Student: The target is N5-carboxyaminoimidazole ribonucleotide mutase: MEYSKKPLIGIIMGSVSDSRIMQNASWILDEYKIKHEDQIVSAHRTPTRLIEYAKHAETKGFKVIIAGAGGAAHLPGMIASHTIIPVIGVPILIYNDKSPKKYDKKFSAFEGIDSLLSITEMPSGSPVGAVGIDKASDAGIYAVKLLANEFPDLKSKLKTKCKDTS

The starting binder is a nanobody, numbered sequentially: QVQLQESGGGLVQAGGSLRLSCAASGNIFSRNEMGWYRQAPGKEREFVASIFSRGMTLYADSVKGRFTISRDNAKNTVYLQMNSLKPEDTAVYYCAVILPPGLYSDGFDTYWGQGTQVTVSS

Predicted structure:
């Protein structure tokens, strides 16, 4: 059973190539039966869509926005500066040819750090909460924790799953 | 266990079309990323296309506009429609499913089919 008829969480990313990482957030939300919406919002290609998304997220009923950012992308910060909805940023390590076996984080450590810094070094007043590099499932869990303040059954499910994983 | 079976490969002249199919066993991976990769002799396996559980698609630049990936979740089947084929598309094509190793883990495991040969003659 879903906790709402409308999506409660927006998942956004700058490129479809981020979807392999960001789908882990969606997988977590599906496990908790939380309706959510995934969108590509590229500030470079469609800057007006980013502003429109941020301004309309409140009217869509979103409680949390999970935003993925590969490279030096500023998507999480840009969304956060245009909405009061909490933003959870996921820094993403860029995968050059999208091969499951080709990329090793050891060879790309600075790309992940650039993404993390672009999220955490926002100007004062527009904070973004960040999870670890490629930790999209943790962003999903964090979003569930934020929703649990509103939904007692969700809080109980969280407590049960935390005991099973400890 | 994950089992993937490709079909639809063969010999085709340049400019022609083929449609690859990949039947997957089990219902759980129908909610995961499915993809097509290819490997020409003496070369590394390379990405061709992916379709994610929520419908977004991704293509290698070399096939964008010519190939279309789709899925039928009721049949646990992913398809690759290949149009305007070129001799450079000659390769063994592999179906793949990408699964998380566990619900709360951010890694992934890739499971491969046996491959189907596509040969494009000039």
């Amino acid at each position: 059973m879903e906790y709402s008829k409308k999506p409660l969480i927006g998942i956004i990313m700058g490129s479809v190539s981020d979807s392999r990482i960001m789908q882990n957030a969606s997988w977590i939300l599906d496990e908790y039966k939380i309706k959510h919406e995934d969108q590509i919002v590229s500030a470079h290609r469609t800057p007006t869509r980013l502003i429109e998304y941020a301004k309309h997220a409140e009217t869509k009923g979103f409680k949390v926005i999970i935003a993925g950012a590969g490279g030096a992308a500023h998507l999480p910060g840009m969304i956060a500066s245009h909405t009061i909805i909490p933003v959870i940023g996921v820094p993403i390590l860029i995968y050059n040819d999208k091969s499951p076996k080709k990329y090793d984080k050891k060879f790309s450590a600075f790309e992940g750090i650039d993404s993390l810094l672009s999220i955490t070094e926002m100007p004062s007043g527009s904070p973004v909460g960040a999870v670890g590099i490629d930790k999209a499932s943790d962003a999903g869990i964090y979003a569930v924790k934020l929703l649990a303040n509103e939904f007692p059954d969700l809080k109980s499910k969280l407590k049960t799953k935390c005991k099973d994983t400890s | 266990q994950v089992q993937l079976q490709e079909s639809g490969g063969g010999l085709v002249q340049a400019g022609g079309s083929l449609r690859l199919s990949c039947a997957a066993s089990g219902n759980i991976f129908s909610r995961n990323e499915m993809g097509w990769y290819r490997q020409a002799p003496g070369k590394e396996r390379e990405f061709v296309a992916s379709i994610f559980s929520r419908g977004m698609t991704l293509y290698a630049d070399s096939v964008k506009g010519r190939f279309t990936i789709s899925r039928d979740n009721a049949k646990n089947t992913v398809y690759l429609q290949m149009n305007s084929l070129k001799p450079e598309d000659t390769a063994v094509y592999y179906c793949a499913v990408i699964l998380p190793p566990g619900l709360y883990s951010d890694g992934f495991d890739t499971y491969w089919g046996q491959g189907t040969q596509v040969t494009v003659s000039s």

Tutor: The structures and binding effects, however plausible, are all predicted rather than measured.

Student: The first mutant has L103F and F108Y. Binder Leu103 rests against target Ile28 and Glu31, and binder Phe108 against Arg20. Would binding remain the same?

Tutor: No, it is predicted to decrease. Phe103 adds target Trp27, and Tyr108 hydrogen-bonds to the Arg20 and Ile21 backbone. But binder Arg54 loses its salt bridge to Asp30 and its packing on His36, which may outweigh those gains. The starting design remains the baseline.

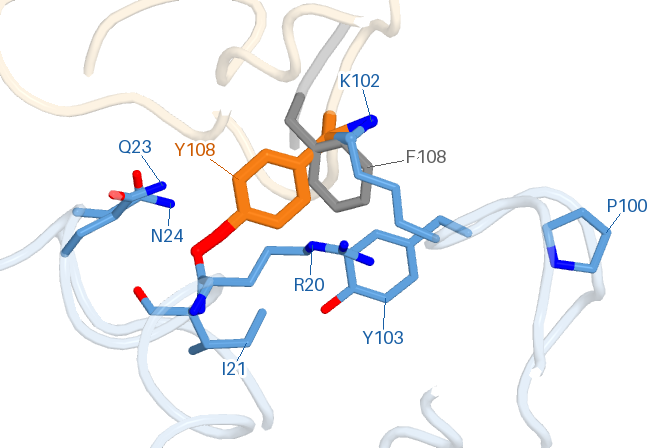
F108Y near target Arg20, Ile21 and Tyr103, with the old side chain gray, the new one orange and target residues blue. The close-ups each come from a single predicted structure, whose polar contacts are dashed; the text goes by what most predictions agree on, which may be fewer bonds.

Student: Next are Y104S and D106E. Binder Tyr104 touches target Ile28, Ile141, Lys161 and Thr165 and hydrogen-bonds to Tyr32. Binder Asp106 hydrogen-bonds to Ala136 and Ser137. Is complex formation favoured or disfavoured?

Tutor: Disfavoured, in the prediction. Glu106 trades those bonds for a salt bridge to target Lys135, while Ser104 holds no steady contact. One ion pair probably cannot repay the lost bonds and aromatic packing.

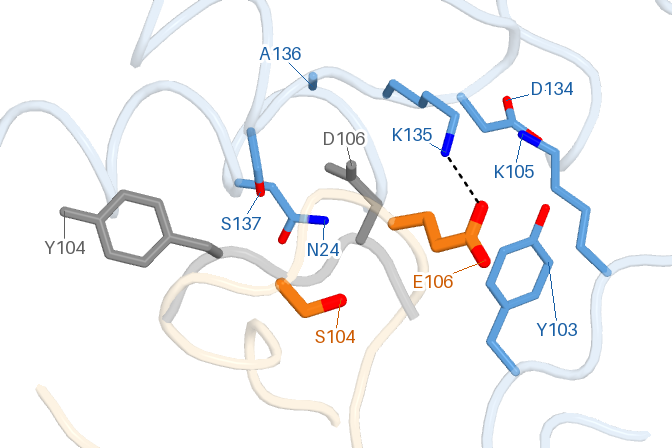
D106E and Y104S, with target Asp134, Lys135, Ala136 and Ser137.

Student: Now Y104S removes that same ring alongside R31E. Binder Arg31 only grazes target Trp27. Does this strengthen or weaken the complex?

Tutor: It is predicted to weaken it greatly, and no reliable pose emerges. Beyond the missing ring, Glu31 might repel nearby target Asp30, though neither mutation is tested alone.

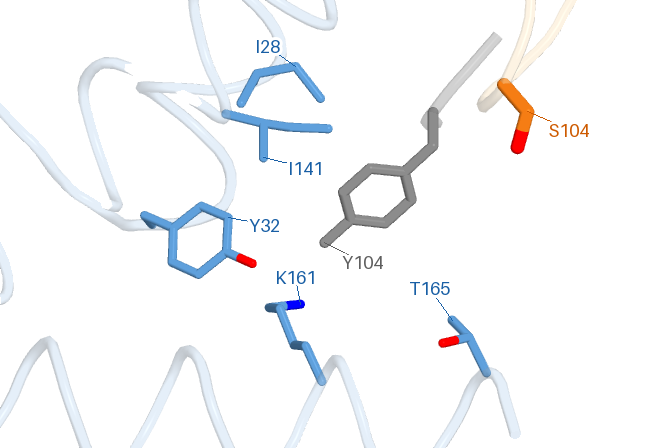
Y104S, with target Ile28, Tyr32 and Ile141.

Student: Take R31L with L58I. Binder Arg31 skims target Trp27, and binder Leu58 lies against Val16 and Ser17. Does this undermine what the baseline does well?

Tutor: Yes, predicted binding falls. Ile58 keeps both neighbours, Leu31 meets target Ser26 and Trp27, and binder Phe29 also reaches Trp27. These contacts don't explain the decline.

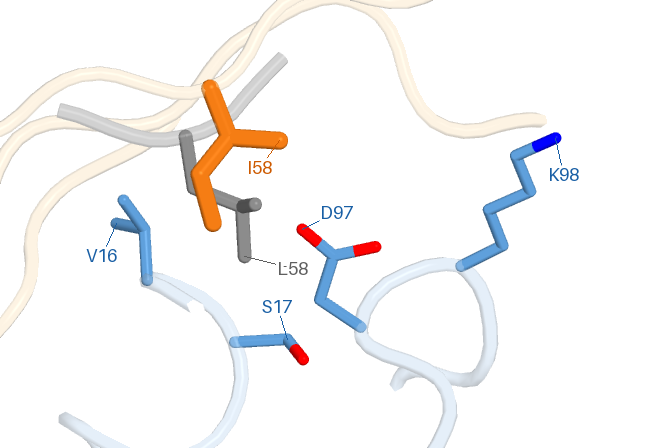
L58I, with target Val16, Ser17 and Asp97.

Student: L103P alone replaces the binder leucine touching target Ile28 and Glu31. Is binding better, or not?

Tutor: Not. It is computed to be far worse. Pro103 finds no steady partner, and neighbouring Tyr104 loses target Tyr32 and Thr165. Proline restricts the backbone, and in this version of the CDR3 loop it may misplace both residues.

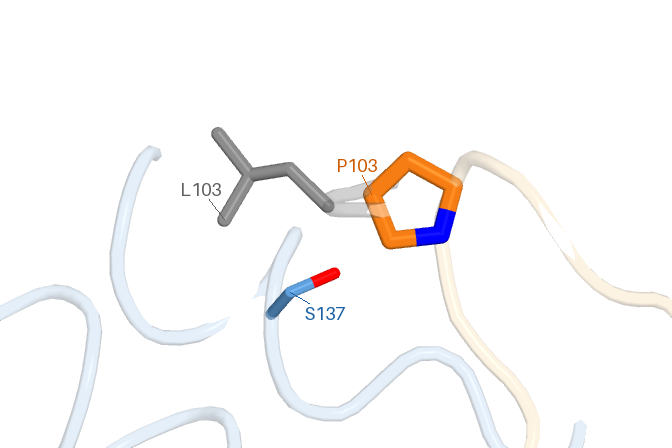
L103P near target Ser137, with the old binder laid onto the new pose.

Student: Binder Arg54 forms salt bridges with target Asp30 and Asp38 and hydrogen-bonds to the His36 backbone. Does R54M strengthen binding?

Tutor: No, predicted binding gets much weaker, with no dependable pose. Methionine is long but lacks arginine's charge and hydrogen-bond donors, which this acidic patch seems to need.

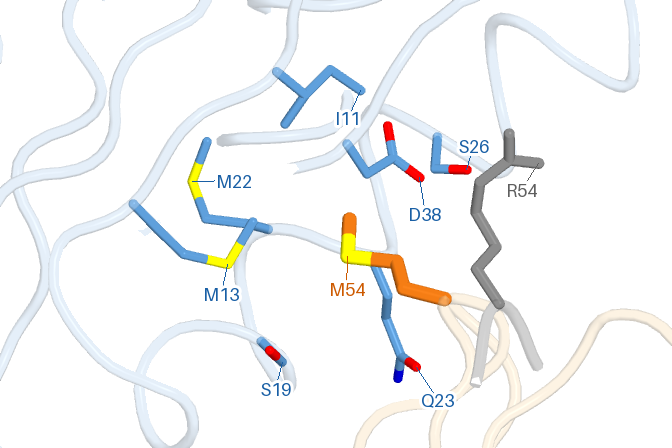
R54M, with target Gln23, Ser26 and Asp38.

Student: Suppose L103P comes with S105N. Binder Leu103 touches target Ile28 and Glu31, while binder Ser105 just brushes Asn24 and Ser137. Would binding stay the same?

Tutor: No, it is expected to drop sharply, and the binder cannot be placed with confidence. Asn105 evidently fails to rescue the proline here.

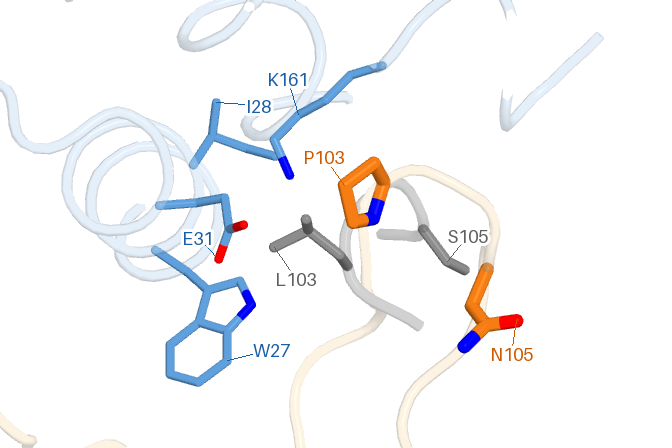
L103P and S105N laid onto the baseline's pose, with target Trp27, Ile28 and Glu31.

Student: What about R31H with L58N? Again, binder Arg31 grazes target Trp27, and binder Leu58 meets Val16 and Ser17. Is the complex favoured or disfavoured?

Tutor: Favoured, by the prediction, so this becomes the baseline. His31 packs against target Trp27 and hydrogen-bonds to Ser26 and Asp30. Asn58 keeps Val16 and bonds to Asp97, while binder Ile98 and Thr110 reach target Pro100. Both sites offer polar partners that the earlier leucine and isoleucine side chains could not bond to. That may explain the gain, though the two mutations share the credit.

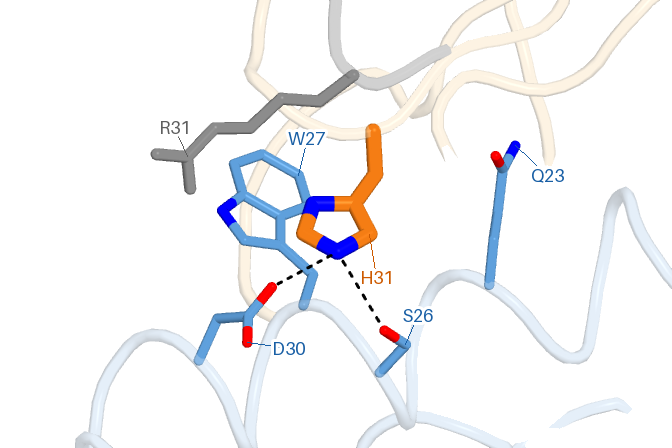
R31H, with target Ser26, Trp27 and Asp30, and the old binder laid onto the new pose.

Student: Then come R54L and D109E. Binder Arg54 now bonds to target Ser26, His36 and Asp38, and binder Asp109 hardly reaches Lys102. Do they strengthen or weaken the complex?

Tutor: They weaken it severely in the prediction, leaving no trustworthy pose. Given the methionine result, losing arginine's polar network is the likelier cause.

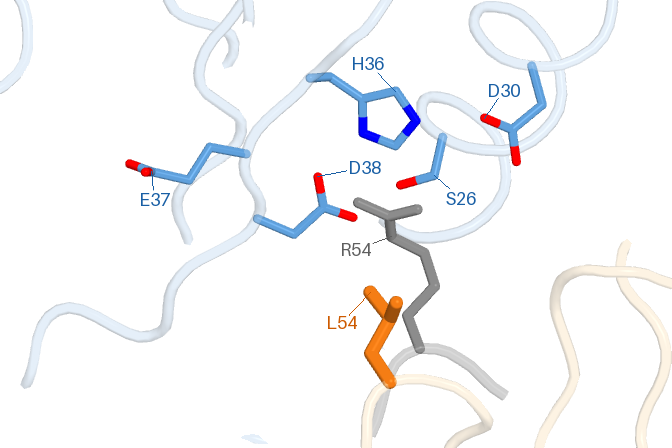
R54L, with target Ser26, His36 and Asp38.

Student: Binder Tyr59 makes only glancing contact with target Lys98. Does Y59R undermine the baseline?

Tutor: No, it builds on it, improving predicted binding, and is carried forward. Arg59 is just as marginal against Lys98, so the contacts offer no explanation.

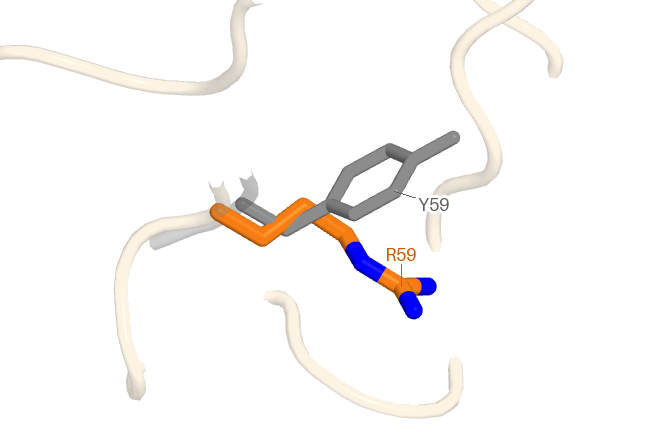
Y59R, with no target residue close enough to draw.

Student: Now P101L is paired with L103P. Binder Pro101 has no steady target contact, and binder Leu103 currently touches Trp27, Ile28 and Glu31. Is binding better, or not?

Tutor: Better, yes, as modelled, and both join the baseline. Leu101 also has no steady partner, but Pro103 sits against target Trp27 and Ile28, and its backbone hydrogen-bonds to Ser137. Removing one proline may let the loop accommodate another. However, positions 31, 58 and 59 have also changed since the earlier L103P mutants, so Leu101 may not be the reason.

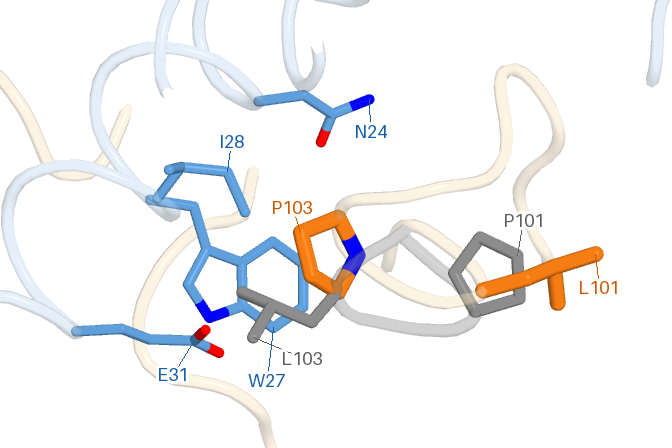
L103P and P101L, with target Asn24, Trp27 and Ile28.

Student: Consider R54T and Y104D. Binder Arg54 holds target Ser26, His36 and Asp38, while binder Tyr104 covers Ile28 and Ile141. Do they strengthen binding?

Tutor: No, computed binding gets far weaker. Thr54 scarcely reaches Asp38, Asp104 has no steady contact, and binder His31 loses its bond to Ser26. Threonine is probably too short and lacks the charge, while aspartate suits a hydrophobic patch poorly.

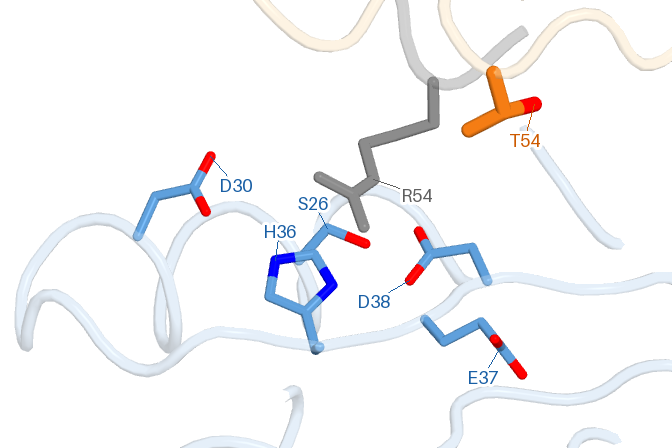
R54T, with target Ser26, His36 and Asp38.

Student: E33D shortens the binder glutamate that forms a salt bridge with target Arg20. If that were the only difference, would binding remain the same?

Tutor: No, a large decrease is predicted. Asp33 bonds to target Ser19 instead, and the pose shifts. New salt bridges form elsewhere, but binder Phe52 loses Arg20, and binder Tyr37 and Phe47 lose their contacts with Lys98. Reach apparently matters here as well as charge.

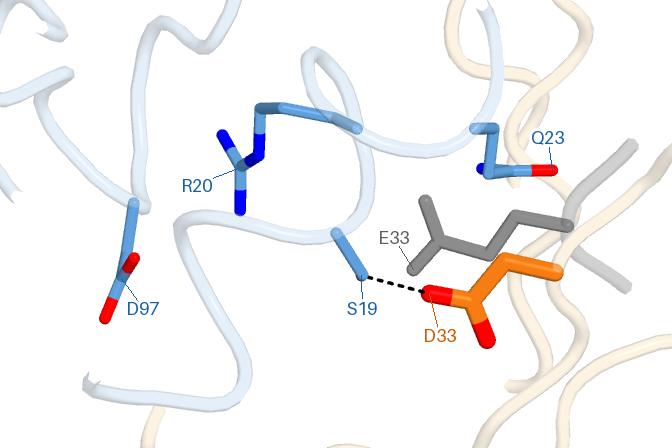
E33D, with target Ser19, Arg20 and Gln23.

Student: Next are D106W and T110V. Binder Asp106 now sits near the like-charged target Asp134, and binder Thr110 hydrogen-bonds to the backbone of target Pro100. Is complex formation favoured or disfavoured?

Tutor: The prediction disfavours it. Trp106 removes the like charge and packs against target Ile94 and Asp134, but Val110 can only touch Pro100, having no hydroxyl. Binder Asn58 also loses its bond to Asp97. The lost hydrogen bonds may cost more than the new packing returns.

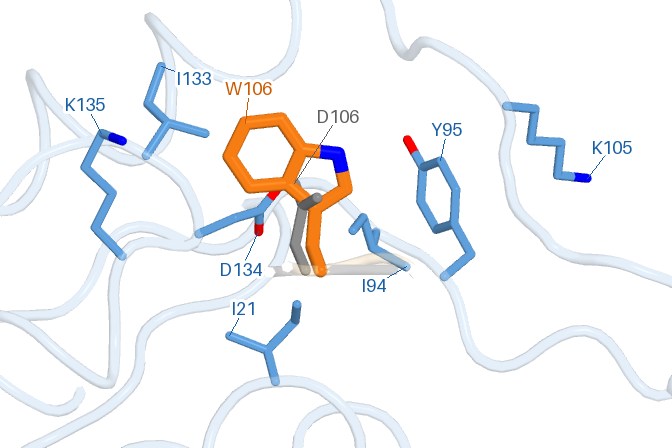
D106W, with target Ile94, Asp134 and Lys135.

Student: How about S30T and Y104F? Binder Ser30 brushes target Trp27, and binder Tyr104 lies on Ile28 and Ile141. Do they strengthen or weaken the complex?

Tutor: Neither. Predicted binding is about the same, and the baseline stays. Thr30 remains peripheral, while Phe104 keeps both isoleucines and adds target Ser137. Binder Asn32 loses a backbone bond to Gln23. At 104, the ring seems to matter more than the hydroxyl.

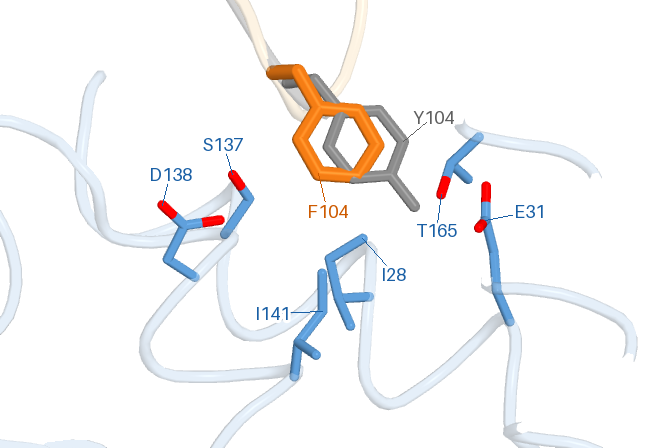
Y104F, with target Ile28, Ser137 and Ile141.

Student: Take Y104N with F108L. Binder Tyr104 covers those two isoleucines, and binder Phe108 touches target Arg20, Lys101 and Lys102. Does this undermine the baseline?

Tutor: Yes, it lowers predicted binding. Asn104 bonds to target Ser137 but leaves the isoleucines, and Leu108 keeps only Lys102. Backbone bonds to target Gln23 and Asn24 also go. The smaller side chains probably cover too little surface.

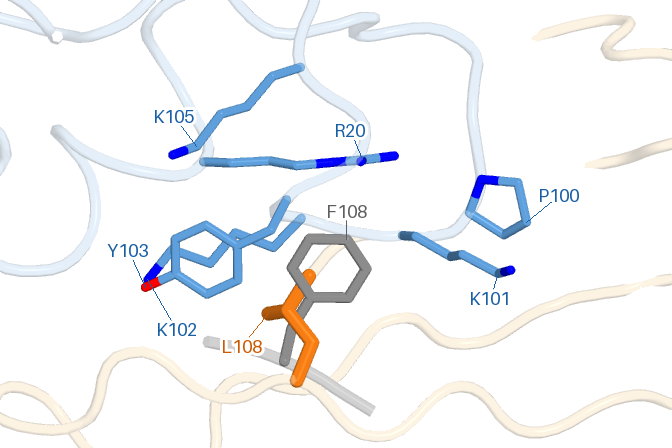
F108L, with target Arg20, Lys101 and Lys102.

Student: Which design comes out best overall?

Tutor: The one carrying R31H, L58N, Y59R, P101L and L103P. It is predicted to bind far better than the start, with a confidently modelled interface: QVQLQESGGGLVQAGGSLRLSCAASGNIFSHNEMGWYRQAPGKEREFVASIFSRGMTNRADSVKGRFTISRDNAKNTVYLQMNSLKPEDTAVYYCAVILPLGPYSDGFDTYWGQGTQVTVSS

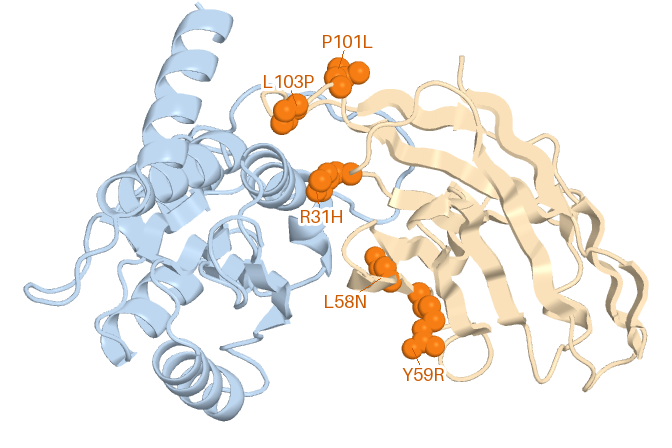
The final complex, with the target pale blue, the binder pale orange and the side chains that differ from the start as orange spheres.

Student: So what does this target want from a binder?

Tutor: The predictions favour two charged anchors: Arg54 against target Ser26, His36 and Asp38, and Glu33, long enough to reach target Arg20. They also favour an aromatic ring at binder position 104 over target Ile28 and Ile141, with Phe108 against Arg20, Lys101 and Lys102.

Around these, they favour hydrogen-bonding side chains: His31 for target Ser26 and Asp30, Asn58 for Asp97, and Thr110 for the Pro100 backbone, although each was changed only in a pair. Binder Phe52 packs along target Val16, Ser19, Arg20 and Gln23, and framework Tyr37 and Phe47 meet the loop around Lys98, but none of these three was varied. Arg59 helps for reasons the contacts don't show, and Pro103 is favoured only in the later baseline, together with Leu101.

The predictions argue against an uncharged residue at 54, a shorter acid at 33, a small polar residue at 104, and new packing gained at the expense of existing hydrogen bonds or salt bridges.